Student: The target is a STAS domain-containing protein from Nocardioides.

Target sequence: MELVDNDGAIELTGRLDGRSSAEVREALYDHIERHPDEDVRVDVTHVESIDVTALNLLAAAALKVRRAGGQVVLVGCSPALRRVVAYRGWRRLFRLERAASE

Starting antibody Fv, with heavy (HC) and light (LC) chains each numbered sequentially: VH: QVQLQQSGPDVVRPGVSVKISCKGSGYTSKNVQFHWVKQSHAKSLEWIGVIYSRSGNTKYNQKFKGKAAITVDKSSSTAYLELARLTSEDSAIYYCASGTVRNPAAYWGQGTSVTVSS VL: DIVLTQSPATLSVTPGDSVSLSCRASQTIDENLHWYQQKSHESPRLLIKYADERLSGIPSRFSGSGSGTDFTLSINSVETEDFGMYFCQQSDAYPRTFGAGTKLELK

Backbone model:
Amino acid sequence: MELVDNDGAIELTGRLDGRSSAEVREALYDHIERHPDEDVRVDVTHVESIDVTALNLLAAAALKVRRAGGQVVLVGCSPALRRVVAYRGWRRLFRLERAASE
Amino acid sequence: QVQLQQSGPDVVRPGVSVKISCKGSGYTSKNVQFHWVKQSHAKSLEWIGVIYSRSGNTKYNQKFKGKAAITVDKSSSTAYLELARLTSEDSAIYYCASGTVRNPAAYWGQGTSVTVSS
Amino acid sequence: DIVLTQSPATLSVTPGDSVSLSCRASQTIDENLHWYQQKSHESPRLLIKYADERLSGIPSRFSGSGSGTDFTLSINSVETEDFGMYFCQQSDAYPRTFGAGTKLELK
Repeated sequence: MELVDNDGAIELTGRLDGRSSAEVREALYDHIERHPDEDVRVDVTHVESIDVTALNLLAAAALKVRRAGGQVVLVGCSPALRRVVAYRGWRRLFRLERAASE
Repeated sequence: QVQLQQSGPDVVRPGVSVKISCKGSGYTSKNVQFHWVKQSHAKSLEWIGVIYSRSGNTKYNQKFKGKAAITVDKSSSTAYLELARLTSEDSAIYYCASGTVRNPAAYWGQGTSVTVSS
Repeated sequence: DIVLTQSPATLSVTPGDSVSLSCRASQTIDENLHWYQQKSHESPRLLIKYADERLSGIPSRFSGSGSGTDFTLSINSVETEDFGMYFCQQSDAYPRTFGAGTKLELK
């Protein structure tokens, strides 16, 4: 799993599981602390897999951002991930956008 | 409260460029999106592009690449739209709008009329 | 580009009538649909964000519904100040796009 913080966007690649979930949460919380009340764009276009632990940590971070007045945007969600967000009732917790074409 | 003040109307000849300003005030966040929207005489609205005020990153509607350039001056919270090599088809009202993902395009400037006459 | 098709093009009504305005997307946009009002010689004003979230200060007679491809703006008991143009706009993809609008006018 790789995480790149590109000034107003967080790009994730690879597998989000186990220990990498904790690393992603820590990076997201550090980003939120540095940029309170701002939107957080999380690009998941190149994420290969996400387990339940990683999803729950992202949801917790998204709730923290919303309480501070911002919004987490997931960019480039797979169809499967979009269905999970819908099934969990997270449509207001995460806003979803398509990835920009290459 | 957030307010957006646009520069005044322009009447210009074909082939020149024009630069429209949009000064924002009342923001608490340092990173807002400034959008530019064209409204032609047919009343249609076309999205030109966006600039993120902290990073200066832009995204453009492909239709306006080469026509429009969007910039921002972070110290004055002022966004700019430059339109190049104007033709009569560029005559329109140009709006700036600002927002965030949570509050998309919630604030609009008063509009700037650009008239291209021969 | 995502095409938004608004219908009808014009609604002629009497104050007190209730109306529904339709916006249909060419592909699913989830809830990434916003409604604007534009009165004559004014800037657009955001009424409803994300399909159904009314902005603060917008009268409760305005409501939005829908997801996916079919969206509706409802005005319960139209008032004289409601006449004007109504546009939908999507934020699911770049470029952002608008519908052509529905004109709400006095019968």

Every structure and binding effect here is computed rather than measured.

What happens with HC T100A, LC E31Y and LC R96Q together?

Tutor: Computed binding goes down sharply. In the starting design, HC Thr100 only grazes target Asp39, LC Glu31 rests against target Arg91, and LC Arg96 forms a salt bridge with target Glu97. Neutral glutamine cannot keep that charge pair, but the mutant has no reliable placement, and the three effects cannot be separated.

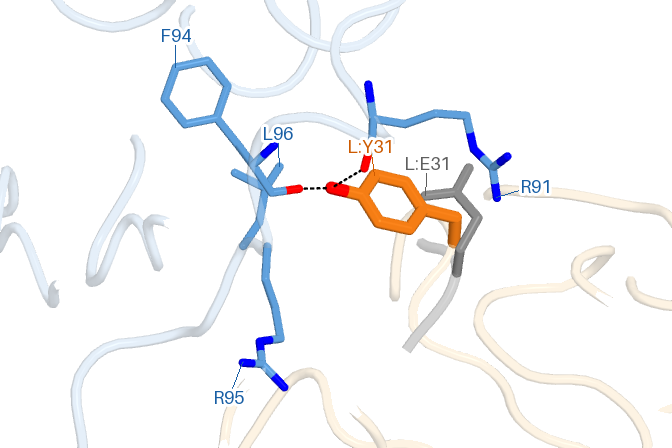
LC E31Y near target Arg91, Phe94, Arg95 and Leu96, with the old side chain gray, the new one orange and target residues blue. The close-ups each come from a single predicted structure, whose polar contacts are dashed; the text goes by what most predictions agree on, which may be fewer bonds.

Student: And LC R96K alone?

Tutor: It brings a large drop in computed binding, with no dependable pose. Lysine keeps the positive charge in CDR-L3, so the bridge to Glu97, on a target strand, may need arginine's reach or its broad, flat hydrogen-bonding group.

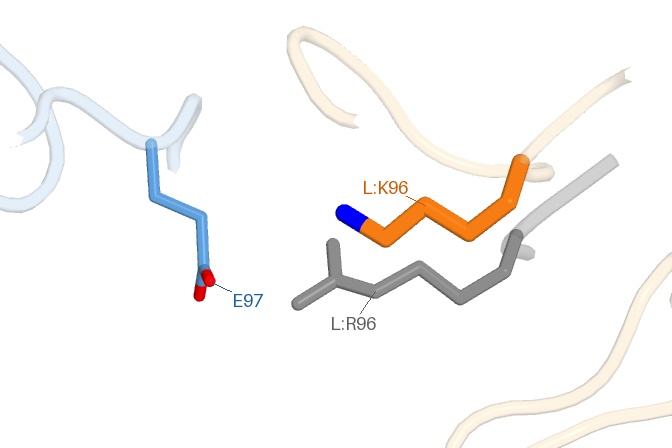
LC R96K beside target Glu97.

Student: What does LC Y50N do?

Tutor: Computed binding falls steeply. LC Tyr50, in CDR-L2, lies against Arg95 on a target strand. An aromatic ring offers arginine a flat surface that asparagine may be too small to replace, though the mutant's position is too uncertain to confirm this.

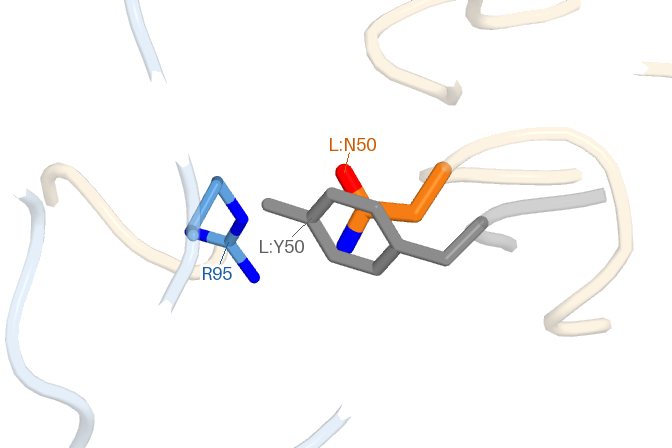
LC Y50N next to target Arg95.

Student: Suppose we combine HC R54G, LC Y50T and LC R96H.

Tutor: Computed binding goes far down, and no trustworthy complex emerges. HC Arg54, in CDR-H2, bridges to target Asp7 and Glu38 and touches His35; glycine has no side chain to do so. The LC Tyr50 ring and Arg96 are also gone, so no single substitution can be blamed.

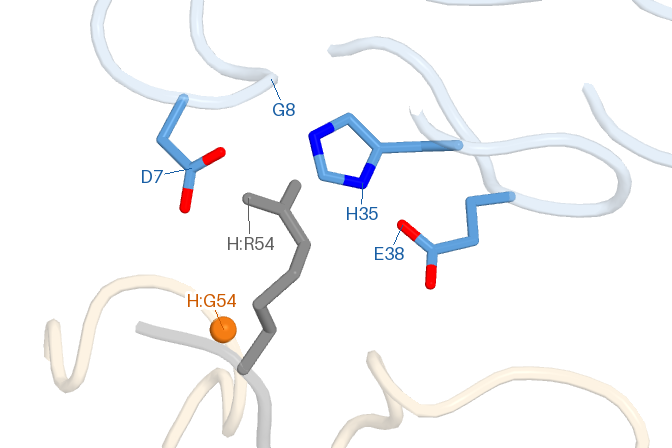
HC R54G with target Asp7, Gly8, His35 and Glu38.

Student: How about LC N32G, D52V and R96K?

Tutor: This mutant's computed binding is much lower, and its pose is unresolved. LC Asn32 normally hydrogen-bonds to the backbone of target Leu96, while LC Asp52 pairs with target Arg91 and Arg92. Neither replacement has the polar group needed, but R96K is damaging by itself, so their cost is unclear.

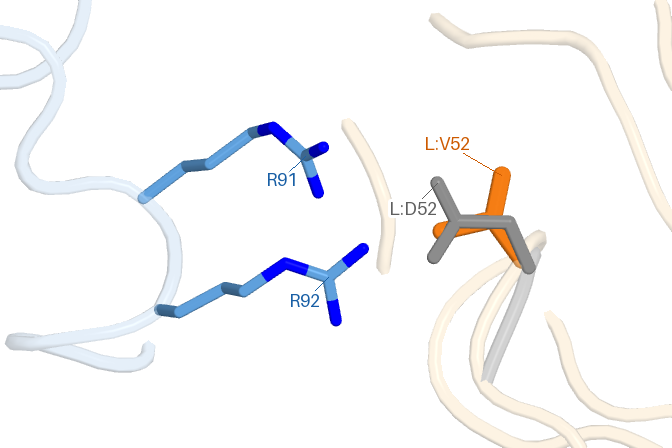
LC D52V near target Arg91 and Arg92, with the mutant overlaid on the earlier design's pose.

Student: What about LC N32I with A93K?

Tutor: Down goes computed binding, by a wide margin. Isoleucine cannot make the side-chain hydrogen bond to target Leu96, and lysine puts a positive charge where LC Ala93 sits against target Arg98. Either could be responsible, and there is no credible pose to inspect.

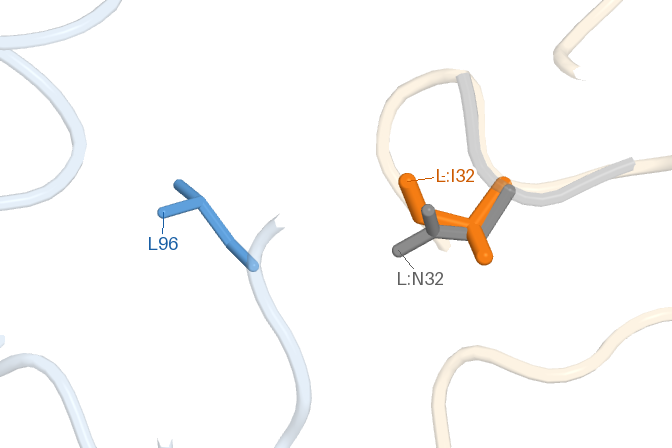
LC N32I by target Leu96, with the mutant superimposed on the earlier design's pose.

Student: And LC Y50M?

Tutor: Computed binding drops heavily, again without a reliable placement. Methionine is sizeable and hydrophobic, yet it fails as asparagine does, which suggests that target Arg95 favors tyrosine's ring. The starting design remains the working design.

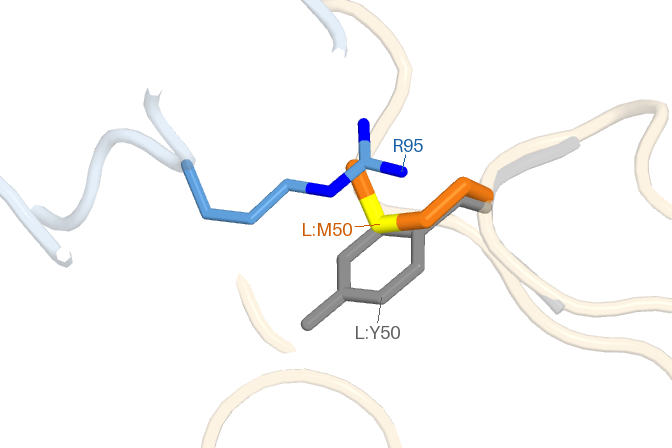
LC Y50M beside target Arg95, with the mutant set onto the earlier design's pose.

Student: What comes of HC Q33E, LC D30W and LC D52E?

Tutor: Computed binding goes up, making this the working design. HC Gln33 only skims target Asp39, whereas glutamate forms a salt bridge with target Arg41, despite Asp39's like charge nearby. In CDR-L1, tryptophan trades Asp30's bridge to target Arg82 for contact with Arg82 and Ala86 on a helix, and with target Leu96. LC Glu52 bridges only to target Arg92, and HC Arg102 loses its hydrogen bond to the backbone of target Gly70. The new bridge and broad ring plausibly outweigh the losses, though neither is isolated.

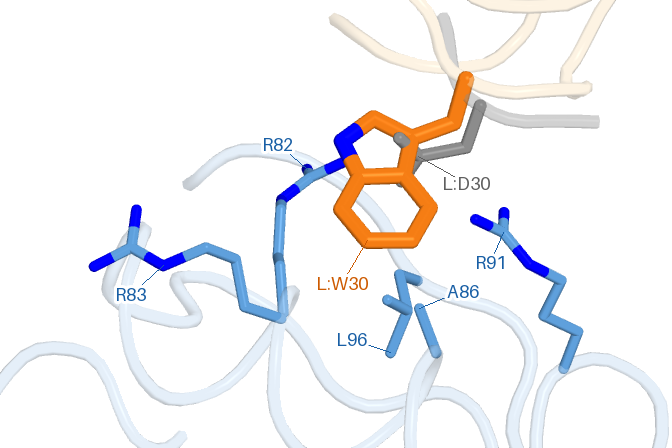
LC D30W among target Arg82, Arg83, Ala86, Arg91 and Leu96.

Student: From there, what do HC K30R, HC N31Y and LC W30Y do?

Tutor: They lower computed binding. LC Tyr30 reaches only target Arg82, giving up Ala86 and Leu96, so the smaller ring may cover too little. HC Tyr31 still touches target Glu38 but lacks Asn31's backbone hydrogen bond to it, and HC Arg30 loses lysine's faint contact there. LC Glu31 also loses a bridge to target Arg95, so several causes are possible.

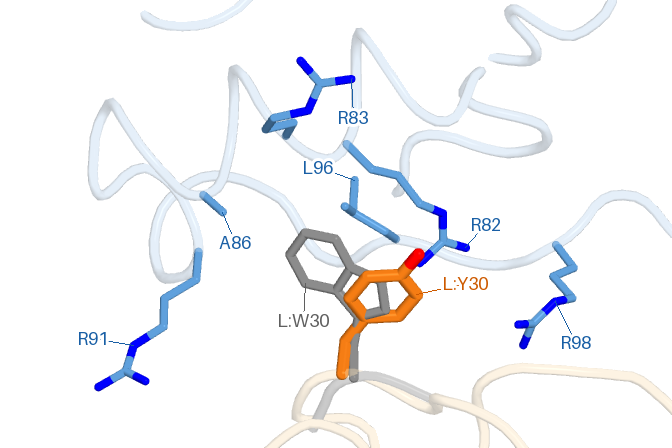
LC W30Y with target Arg82, Arg83, Ala86, Arg91, Leu96 and Arg98.

Student: What if we make HC R54T, HC N57S and LC Y94Q?

Tutor: Computed binding declines. HC Thr54 merely touches target Glu38, losing arginine's salt bridge there and its contacts with target Asp7 and His35. HC position 57 makes no lasting contact either way, and LC Gln94 loses only glancing ones. Removing a long, positive side chain from these acidic loops is the likeliest cause, though it is not isolated.

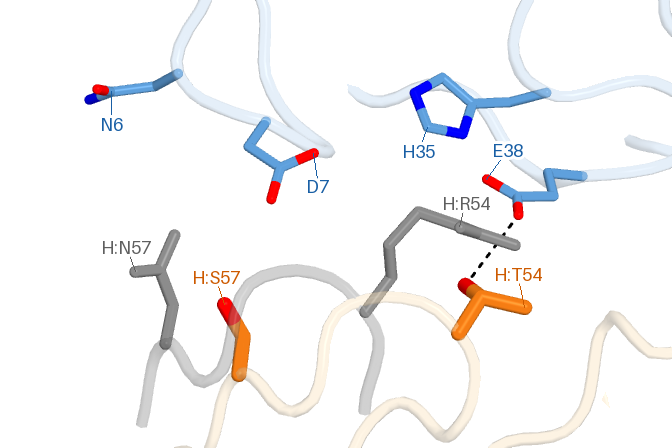
HC R54T and N57S near target Asn6, Asp7, His35 and Glu38.

Student: How does LC E31Y fare alone?

Tutor: Computed binding rises, and the working design takes on this substitution. LC Glu31's bridge to target Arg95 gives way to a tyrosine lying against Arg91 in a target loop, and LC Glu52 gains contact with Arg91 too. A ring against arginine seems worth more here than the charge pair. The first mutant also contains E31Y, so its companions or background probably explain that drop.

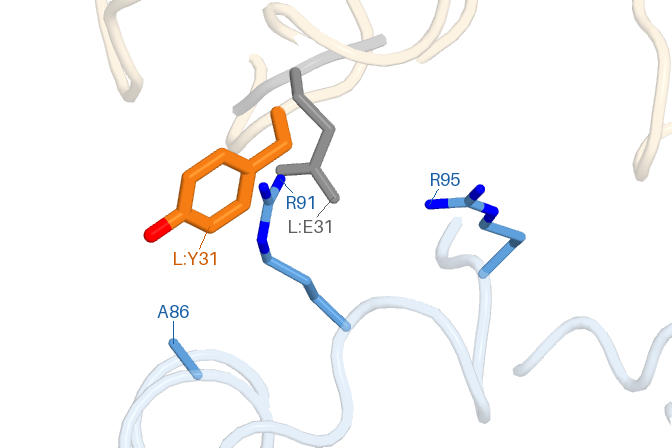
LC E31Y with target Ala86, Arg91 and Arg95.

Student: And LC W30T with Y31D?

Tutor: The result is a steep fall in computed binding. LC Trp30 now spans target Arg82, Val85, Arg91 and Leu96, while threonine hardly reaches Arg82. LC Asp31 bridges to target Arg95, but tyrosine's contact with Arg91 disappears, as do LC Glu52's contacts there. Small gains elsewhere apparently cannot make up for losing both rings.

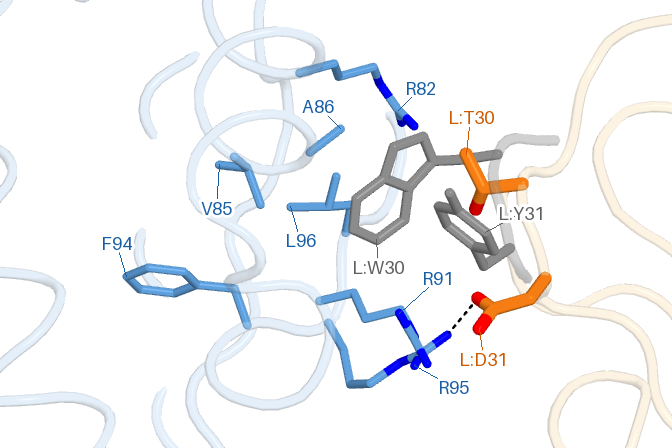
LC W30T and Y31D among target Arg82, Val85, Ala86, Arg91, Phe94, Arg95 and Leu96.

Student: What about LC Q27Y, Y50R and Y94N?

Tutor: Computed binding goes down a long way, leaving the pose uncertain. In the working design, LC Gln27 hydrogen-bonds to target Arg98, and LC Tyr94 makes only light contacts. Y50R would swap the ring against target Arg95 for a like charge. That fits the other losses at LC position 50, although all three substitutions may contribute.

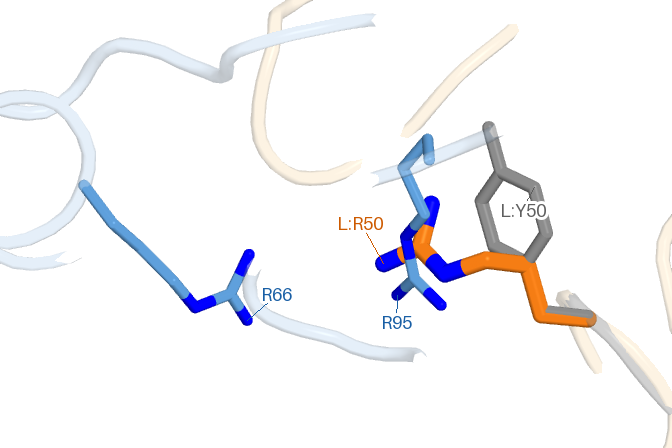
LC Y50R near target Arg66 and Arg95, with the mutant overlaid on the earlier design's pose.

Student: What is the effect of LC Y31E with S91H?

Tutor: A large decrease in computed binding. LC Glu31 regains its bridge to target Arg95 and still touches Arg91, but LC Trp30 loses target Leu96 and LC Glu52 no longer rests against Arg91. LC His91 only brushes target Glu97, as serine does. Undoing E31Y probably contributes, but the contacts do not fully explain so large a drop.

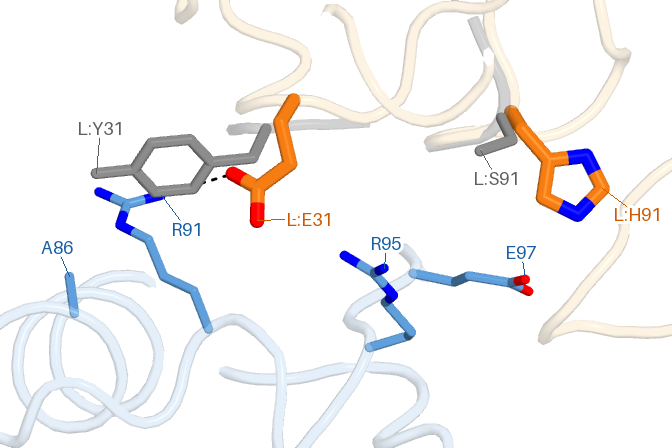
LC Y31E and S91H with target Ala86, Arg91, Arg95 and Glu97.

Student: And HC Y52V with LC E52D?

Tutor: Up goes computed binding, and both join the working design. HC Val52 gives up tyrosine's contact with target Arg41. LC Asp52, the starting residue again, keeps the bridge that glutamate has by now formed with target Arg91. Nearby, LC Glu53 gains a bridge to Arg91, LC Tyr50 a backbone hydrogen bond to it, and LC Trp30 a hydrogen bond to the backbone of target Arg82. The light chain may be seating better, but either substitution could be the reason.

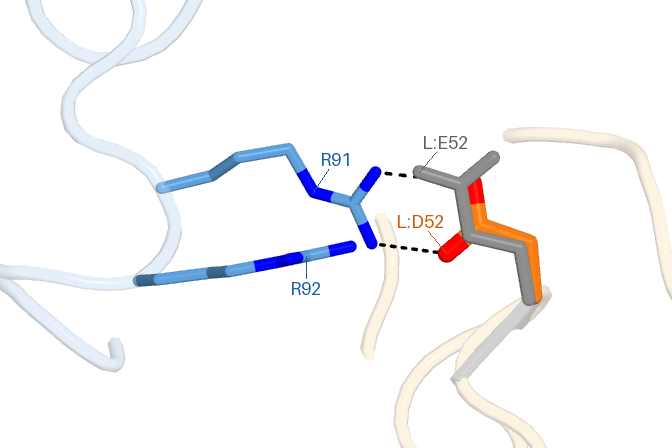
LC E52D beside target Arg91 and Arg92.

Student: What happens with HC V101T, LC A93D and LC R96F?

Tutor: Computed binding plunges, with no dependable placement. HC Val101, in CDR-H3, nestles among target Asp39, Gln71, Val73 and Arg95, where threonine would add polarity. Aspartate could attract target Arg98 but might crowd LC Ala93's spot. Phenylalanine cannot bridge to target Glu97, which may be enough to explain the drop, given R96K.

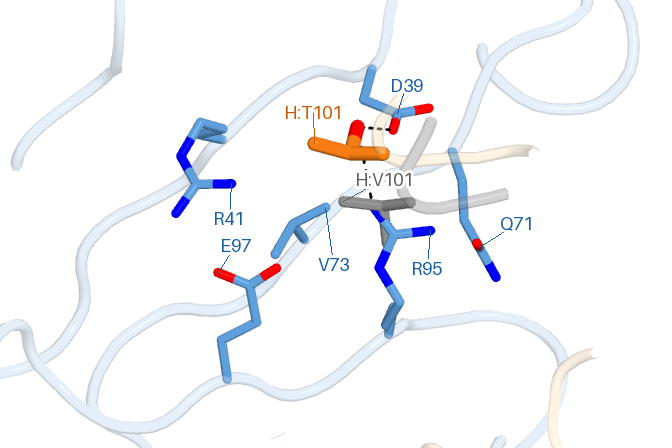
HC V101T among target Asp39, Arg41, Gln71, Val73, Arg95 and Glu97.

Student: Which design is best overall?

Tutor: The working design carrying HC Q33E and Y52V with LC D30W and E31Y. Its computed binding is far above the start's, and its interface is confidently predicted.

Final sequence: VH: QVQLQQSGPDVVRPGVSVKISCKGSGYTSKNVEFHWVKQSHAKSLEWIGVIVSRSGNTKYNQKFKGKAAITVDKSSSTAYLELARLTSEDSAIYYCASGTVRNPAAYWGQGTSVTVSS VL: DIVLTQSPATLSVTPGDSVSLSCRASQTIWYNLHWYQQKSHESPRLLIKYADERLSGIPSRFSGSGSGTDFTLSINSVETEDFGMYFCQQSDAYPRTFGAGTKLELK

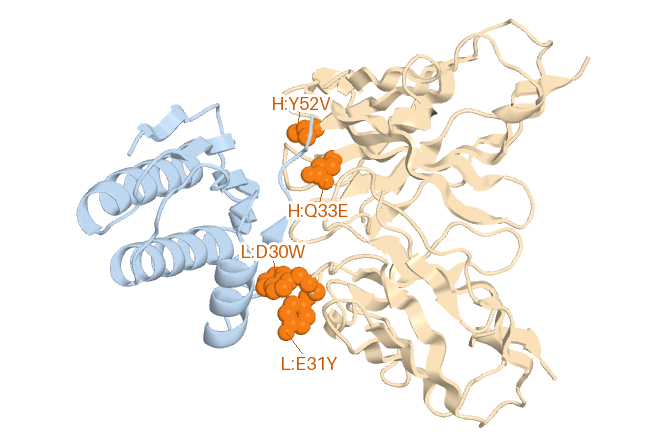
The whole final complex, with the target pale blue, the binder pale orange and side chains that differ from the start as orange spheres.

Student: So what does this target want from a binder?

Tutor: The predictions favor meeting its arginine-rich face with both rings and acids. The rings are LC Trp30 across the target's Arg82 helix and Leu96, LC Tyr31 against target Arg91, and LC Tyr50 against target Arg95. The acids are LC Asp52 and Glu53 around target Arg91, Arg92 and Arg95, LC Asp92 at target Arg82 and Arg98, and HC Glu33 at target Arg41.

Acidic spots on the target favor arginine: LC Arg96 for Glu97, and HC Arg54 for Asp7 and Glu38. HC Val101 supplies a compact hydrophobic contact, while LC Asn32 and HC Arg102 hydrogen-bond to the target's backbone.

Single substitutions give the firmest evidence, at LC positions 31, 50 and 96; the rest comes from combined mutants or contacts alone. The predictions argue against replacing LC Tyr50 or Arg96, even with lysine for arginine, and against shrinking LC Trp30, shortening HC Arg54 or trading LC Tyr31 for an acid just to gain a salt bridge.